Fitting a nanobody to a PilZ domain-containing protein

How can a binder cover exposed greasy side chains while satisfying the charges around them? This site on a PilZ domain-containing protein from Myxococcia poses that problem, with tryptophan, methionine and leucine lying among arginines and acidic residues.

Target sequence: MEGKRERRRRVRVPLEVEAREVVPRGQGPVQARDISELGIRYEQSAFAPRIDGDQVLLQFHLPGDPEPIEIEAMIADERCLARTSETRATFLWPRPDDARRIREYVAARVGERKSGRP

Starting nanobody: QVQLVETGGGLVQAGGSLRLSCVASGGSFKIFAVGWFRQAPGKERDFVAGIIWKNGKTYYQDSVKGRFTISRDNAKNTVYLQMNSLKPEDTAVYYCKANVEDSDDPQGIDEVWGRGTLVTVSS

Predicted complex (target, then binder):
């Protein structure tokens, strides 16, 4: 009854792809770990050089989708461990098509149900 | 509880101008970004323009570049959208959205939406 869109927007699902911080951060590869409708979490070397900043342009592909996603995101949290840095970023204004593709990816993995492979 | 209120919508002839305002109020919060979005009947809500609060950097959908200008008044927690050279295709309900840090969860960034203001551009 109350399968509200709001609750699904916060649900995180695995996303194991290489992504890229384009501007301004490190301008190089990072490893995505999970994604929700609202944001993405990723890791990189704790020693990777980067430009300080509160926002970043991210690029990545959803698995099996040749069309890239490019999204402005804001750095919500950052944790530096011994060898890795973990970043949580919140999407700012994704294009409608990109937002829809992320929603569908998340919904499919959260609500995945193998009912004899329709 | 932070709330956003849009004002400034109305009916205007093609080629005209309107200025929308989005005022944030209520509770203890910190704004990180504000965006304007619009939704025409039967369509998804689409990005129009955005501004990063800390550094003032702005972003625009291609179809509005050069015609629309987003700005802010930091002291008033207000964001403006100056819309010039309006076209019938700009007719929509305009919403503002803010990315904010909730005072009850300073580690969390959330989004808050206004209720919208109608802009109608006639031929």
């Amino acid at each position: 009854m109350e399968g509200k869109r709001e609750r699904r927007r916060r649900v995180r699902v695995p996303l194991e792809v290489e992504a890229r911080e384009v501007v301004p951060r490190g301008q190089g590869p990072v490893q995505a770990r999970d994604i929700s409708e609202l944001g993405i979490r990723y890791e990189q070397s704790a020693f990777a050089p980067r430009i300080d900043g509160d926002q970043v342009l991210l690029q990545f592909h959803l698995p099996g989708d040749p069309e890239p996603i490019e999204i402005e995101a804001m750095i919500a949290d950052e944790r530096c461990l011994a060898r890795t840095s973990e970043t949580r970023a919140t999407f700012l204004w994704p294009r409608p098509d990109d937002a829809r593709r992320i929603r569908e990816y998340v919904a499919a993995r959260v609500g995945e149900r193998k009912s004899g492979r329709p | 509880q932070v709330q956003l209120v849009e004002t400034g919508g109305g009916l205007v002839q093609a080629g005209g101008s309107l200025r929308l305002s989005c005022v944030a109020s209520g509770g203890s919060f910190k704004i990180f970004a504000v965006g304007w979005f619009r939704q025409a009947p039967g369509k998804e809500r689409d990005f129009v323009a955005g501004i990063i609060w800390k550094n003032g950097k702005t972003y625009y959908q291609d179809s509005v570049k050069g015609r629309f200008t987003i700005s802010r008044d930091n002291a008033k927690n207000t964001v403006y959208l100056q819309m010039n050279s309006l076209k019938p295709e700009d007719t929509a309900v305009y919403y503002c959205k803010a990315n904010v840090e909730d005072s009850d969860d300073p580690q969390g960034i959330d989004e808050v939406w206004g209720r919208g203001t109608l802009v109608t551009v006639s031929s």

All structures and binding changes here are computed, and none is confirmed by measurement. Numbering runs sequentially along each chain, not by an antibody scheme. Mutations are always in the binder, and each mutant is compared with the working design, the best so far, which begins as the starting nanobody.

1. Might K97Y/E111D make this a weaker binder? Yes, far weaker by prediction. In CDR3, K97 hydrogen-bonds to the backbone of target L92, and E111 forms a salt bridge with target R9. Tyrosine removes the amine and aspartate shortens the acid's reach. Either could matter, but the mutant has no reliable pose to inspect.

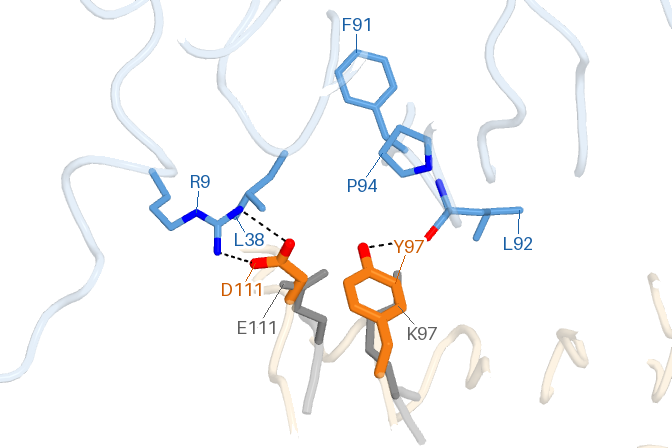
E111D and K97Y near target R9 and L92, with old side chains gray, new ones orange and target residues blue. Throughout, dashed lines are the polar contacts of just the one model drawn; a bond that most other predictions lack is treated as absent in the text.

2. Would I51L/I52L/K54E/Y59I be worth keeping? No, predicted binding declines steeply, and no convincing complex emerges. In CDR2, I51 grazes target W93 and I52 rests against it, while Y59 contacts target W93, E72 and Q55. K54 pairs with target D54, so reversing its charge is one plausible cause among several.

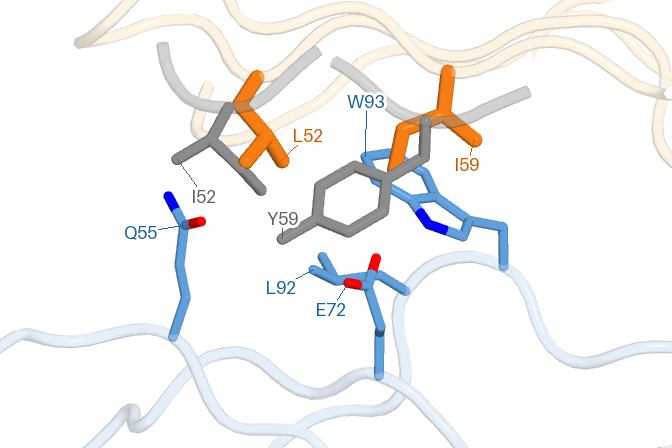
I52L and Y59I with target Q55, E72, L92 and W93.

3. Does G50P/I51R weaken binding? Yes, greatly, according to the prediction. Both CDR2 residues only brush target W93, and the mutant cannot be placed with confidence. Proline restricts the backbone and arginine puts a charge in a hydrophobic position, so the harm may lie in the nanobody's own shape.

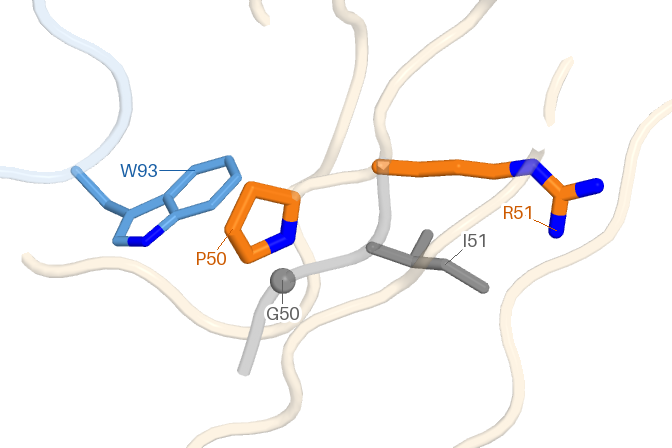
G50P and I51R beside target W93.

4. How does Q107E look for binding? Unremarkable, with predicted binding about unchanged. CDR3's Q107 lightly touches target A76 and R88. Glutamate adds salt bridges to target R12 and R88 and a backbone hydrogen bond to R88, while binder D105 pairs with target R10. Exposed ion pairs may barely repay the cost of shedding water. The working design stays.

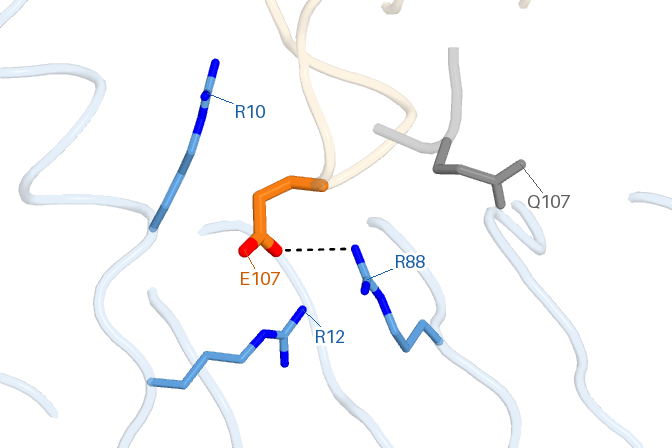
Q107E with target R10, R12 and R88, the old binder laid onto the new pose.

5. Is it fair to claim that G35F binds better? No, it is predicted to bind far worse. G35 in CDR1 just reaches target W93, and with phenylalanine there is no dependable pose. The new ring probably takes up room that the tryptophan needs.

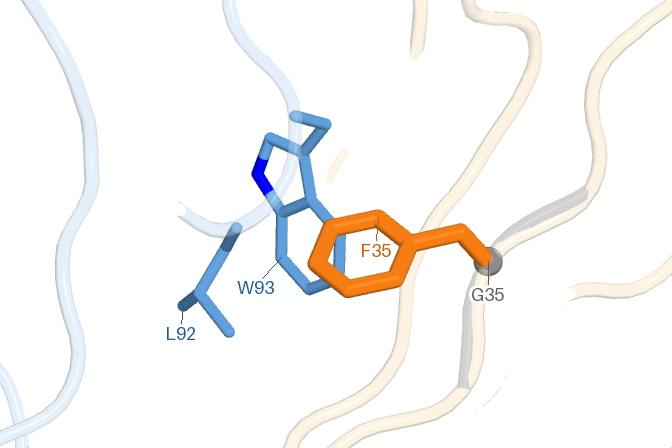
G35F near target L92 and W93, the mutant laid onto the earlier pose.

6. Could A33Y give a weaker binder? Yes, a weaker one is expected. CDR1's A33 lies against target W93, whereas tyrosine meets target M74 and L92 in a shifted pose. New contacts appear, including binder N55 with target D54, but binder I52 leaves target W93 and binder K97 loses its hydrogen bond to target L92. The larger ring seems to displace more useful contacts than it brings.

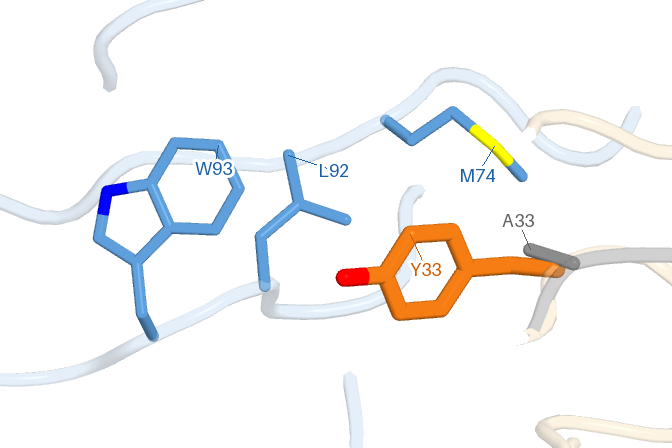
A33Y with target M74, L92 and W93, the old binder laid onto the new pose.

7. If G50D/E111Y were adopted, would it help? Not especially; computed binding barely changes, and the pair is set aside. The pose, however, is different. D50 now touches and hydrogen-bonds to target W93. Y111 gives up the salt bridge to target R9 for packing and hydrogen bonds around target E6, R8 and F91 through P94. This looks like an alternative fit of similar merit.

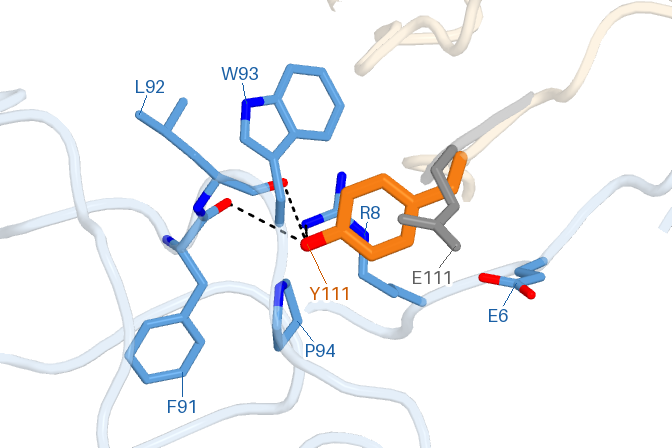
E111Y with target E6, R8 and F91 through P94, the old binder laid onto the new pose.

8. Does G50L/K54Q make the binder weaker? Yes, much weaker in the prediction, with no credible pose. Leucine adds bulk where G50 skims target W93, and neutral glutamine cannot reproduce K54's salt bridge to target D54. Crowding, lost charge or both could be responsible.

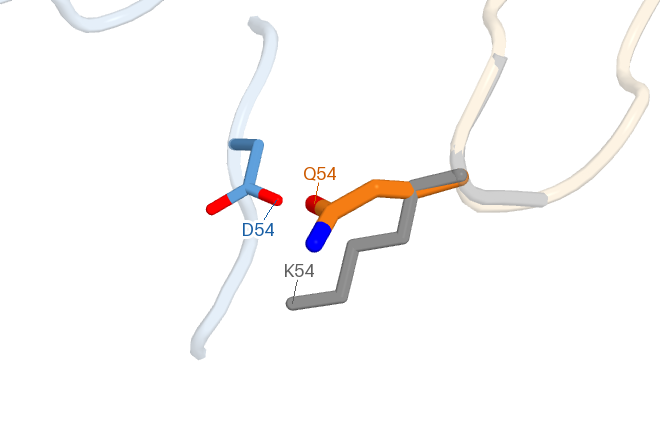
K54Q beside target D54, the mutant laid onto the earlier pose.

9. What is the outlook for F32L/Y59E? Promising: predicted binding improves, and this becomes the working design. In CDR1, leucine touches target M74 more lightly than phenylalanine does. In CDR2, E59 trades tyrosine's hydrogen bond to target Q55 for one to target W93, despite sitting near the like charge of target E72. The pose shifts, and binder N99 gains a hydrogen bond to target T90. The new bonds may explain the gain, but neither mutation can take sole credit.

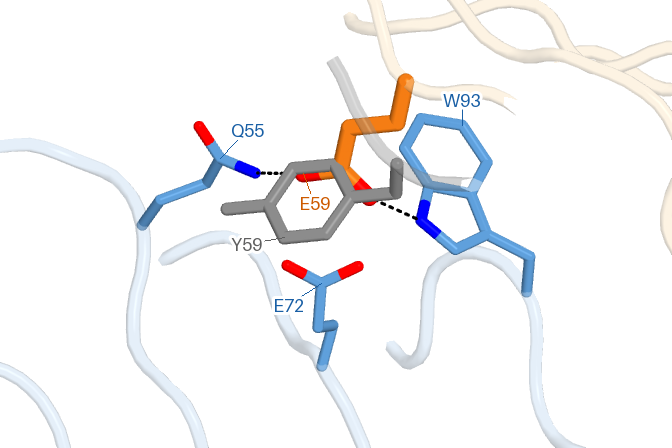
Y59E with target Q55, E72 and W93.

10. Is G50S/K97Y/N99D/D110Y the better binder? No, it is modelled as far worse and has no trustworthy pose. N99 hydrogen-bonds to target T90 and the F91 backbone, and K97 to the target's L92 backbone. Aspartate and tyrosine remove their nitrogen donors, a likely cost. G50 and D110 make only glancing contacts, though their replacements could also contribute.

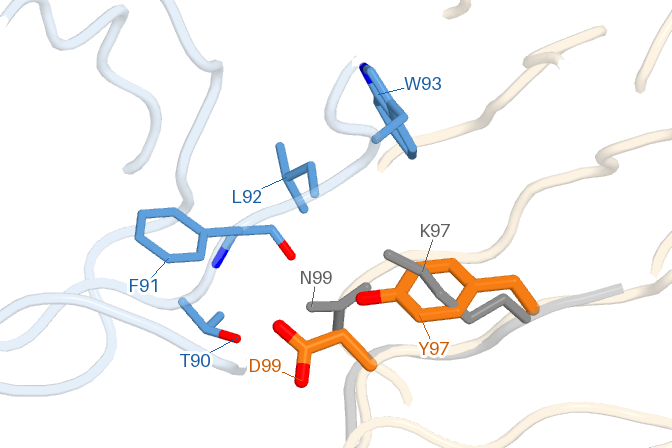
N99D and K97Y near target T90 through W93, the mutant laid onto the earlier pose.

11. Might I51F/I52L/N99S/D110G weaken binding? Yes, severely by prediction, leaving no clear placement. I52 now nestles against target Q55, M74, L92 and W93, where leucine's different branching may fit poorly. Serine may be too short for N99's hydrogen bonds. The effects of enlarging I51 and stripping D110's side chain cannot be separated from these.

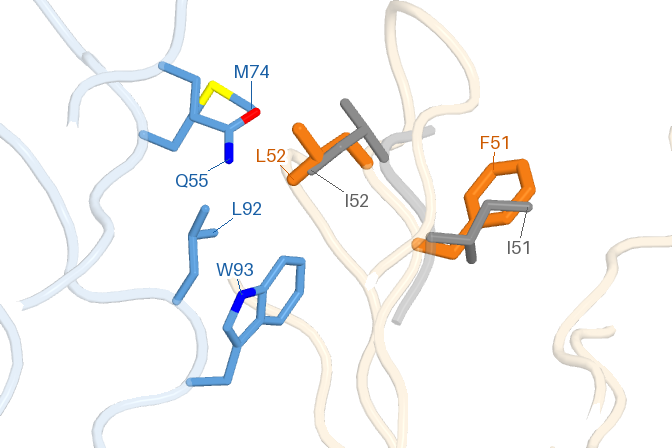
I52L and I51F with target Q55, M74, L92 and W93.

12. Would E111V be worth adopting? Yes, predicted binding improves, and it joins the working design. In the current pose, E111 lies against target L38 instead of pairing with target R9. Valine keeps that contact, and probably suits a leucine neighbor better than a charged carboxylate does.

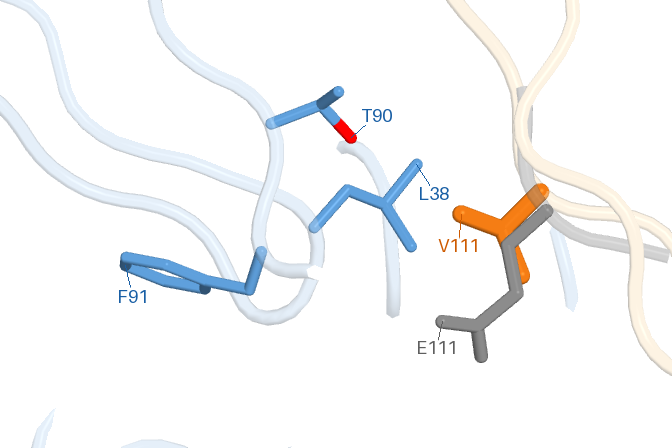
E111V with target L38, T90 and F91.

13. Does L32N/G50K/N99Y/D110F make for weaker binding? Yes, far weaker as computed, and no pose is convincing. L32's hydrophobic contact with target M74 and A76 is given to a polar residue, and lysine adds bulk near target W93. N99 loses its amide, and D110 the charge that now pairs with target R10. Any of these could hurt.

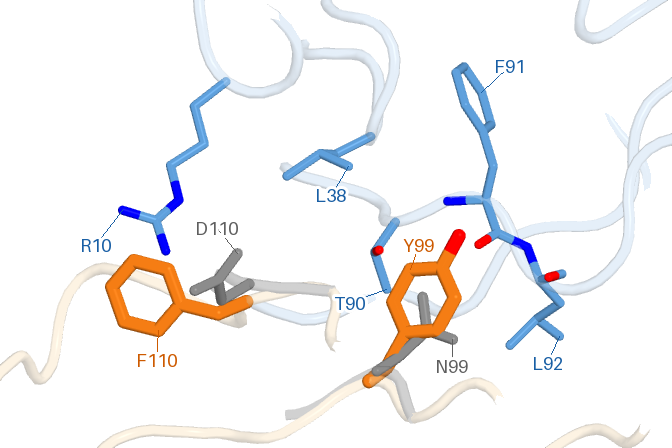
N99Y and D110F near target R10, L38 and T90 through L92, the mutant laid onto the earlier pose.

14. How does K57V look? Poor; predicted binding deteriorates. This CDR2 position makes only faint contact with target Q55, whether it holds lysine or valine, so the contacts do not explain the decline.

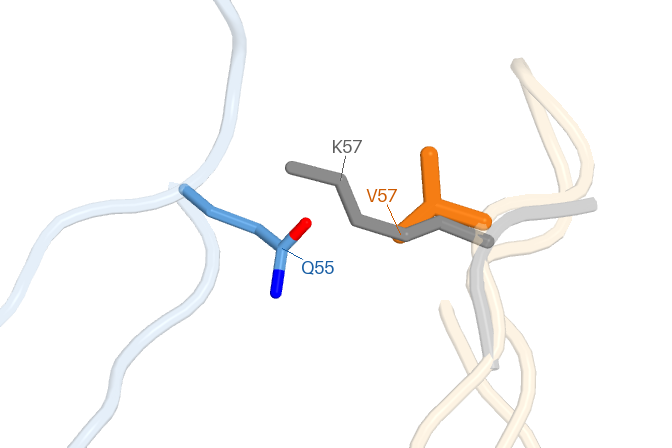
K57V beside target Q55.

15. Can G35N be called a better binder? No, it is expected to bind far worse, with no reliable pose. Asparagine differs chemically from the phenylalanine tried here earlier, yet fares as badly. That suggests glycine's small size beside target W93, or its backbone freedom, is what counts.

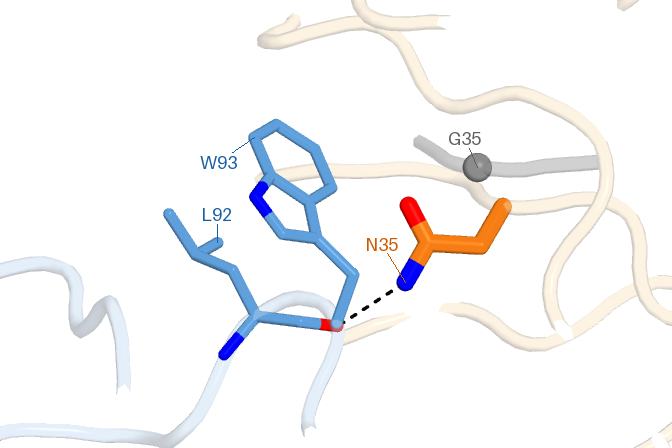
G35N near target L92 and W93, the mutant laid onto the earlier pose.

16. Might F29R/E101V/Q107A/G108D be a weaker binder? Not weaker; it is predicted to be stronger and becomes the working design. In CDR3, A107 settles against target R88, where glutamine only grazed target R10. Binder P106 and D46 gain contacts with target D77 and P96, respectively. V101 skims target A76 as glutamate did, D108 has no consistent partner, and CDR1's R29 approaches the like charge of target R10. Closer CDR3 packing may be the reason, but no mutation is isolated.

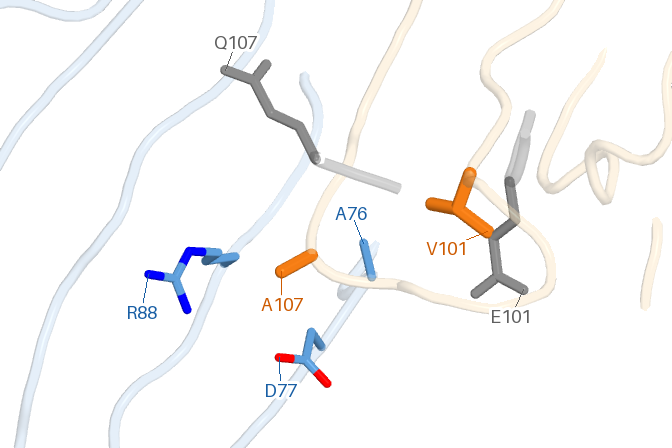
Q107A and E101V with target A76, D77 and R88, the old binder laid onto the new pose.

The best design overall carries F29R/F32L/Y59E/E101V/Q107A/G108D/E111V. It is predicted to bind far better than the start, with moderate confidence in the modelled interface.

Final nanobody: QVQLVETGGGLVQAGGSLRLSCVASGGSRKILAVGWFRQAPGKERDFVAGIIWKNGKTEYQDSVKGRFTISRDNAKNTVYLQMNSLKPEDTAVYYCKANVVDSDDPADIDVVWGRGTLVTVSS

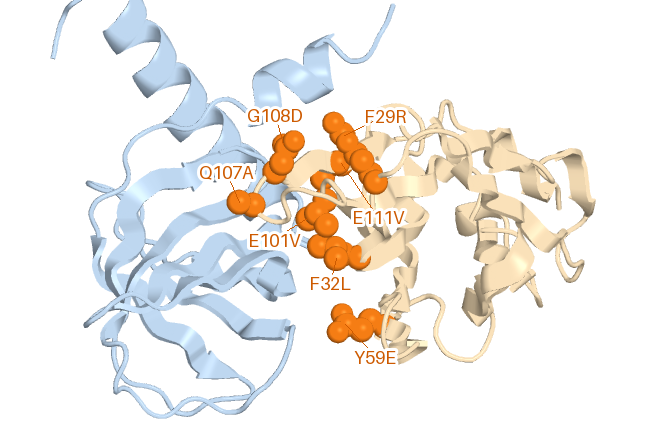
The final complex, with the target pale blue, the binder pale orange and side chains that differ from the start as orange spheres.

So what does this target want? The predictions favor a roomy hydrophobic seat for target W93, lined by binder A33, F37 and F47, with glycine at 35 and a hydrogen bond from E59. Binder L32, I52 and I109 cover the neighboring surface around target M74, A76 and L92. P106 and A107 offer compact contacts to target D77 and R88, and valine is preferred over glutamate at 111, beside target L38.

The favored design also keeps hydrogen-bonding side chains at binder K97 and N99, facing target T90 through L92, and pairs binder K54 with target D54 and binder D110 with target R10. Support for these four is indirect, since each is changed only alongside other mutations.

The predictions argue against bulk at binder 33 and 35 and against valine at 57. Glycine is the cautious choice at 50, where only aspartate is tolerated, together with E111Y and in a different pose. Extra salt bridges alone, as with Q107E, need not improve predicted binding.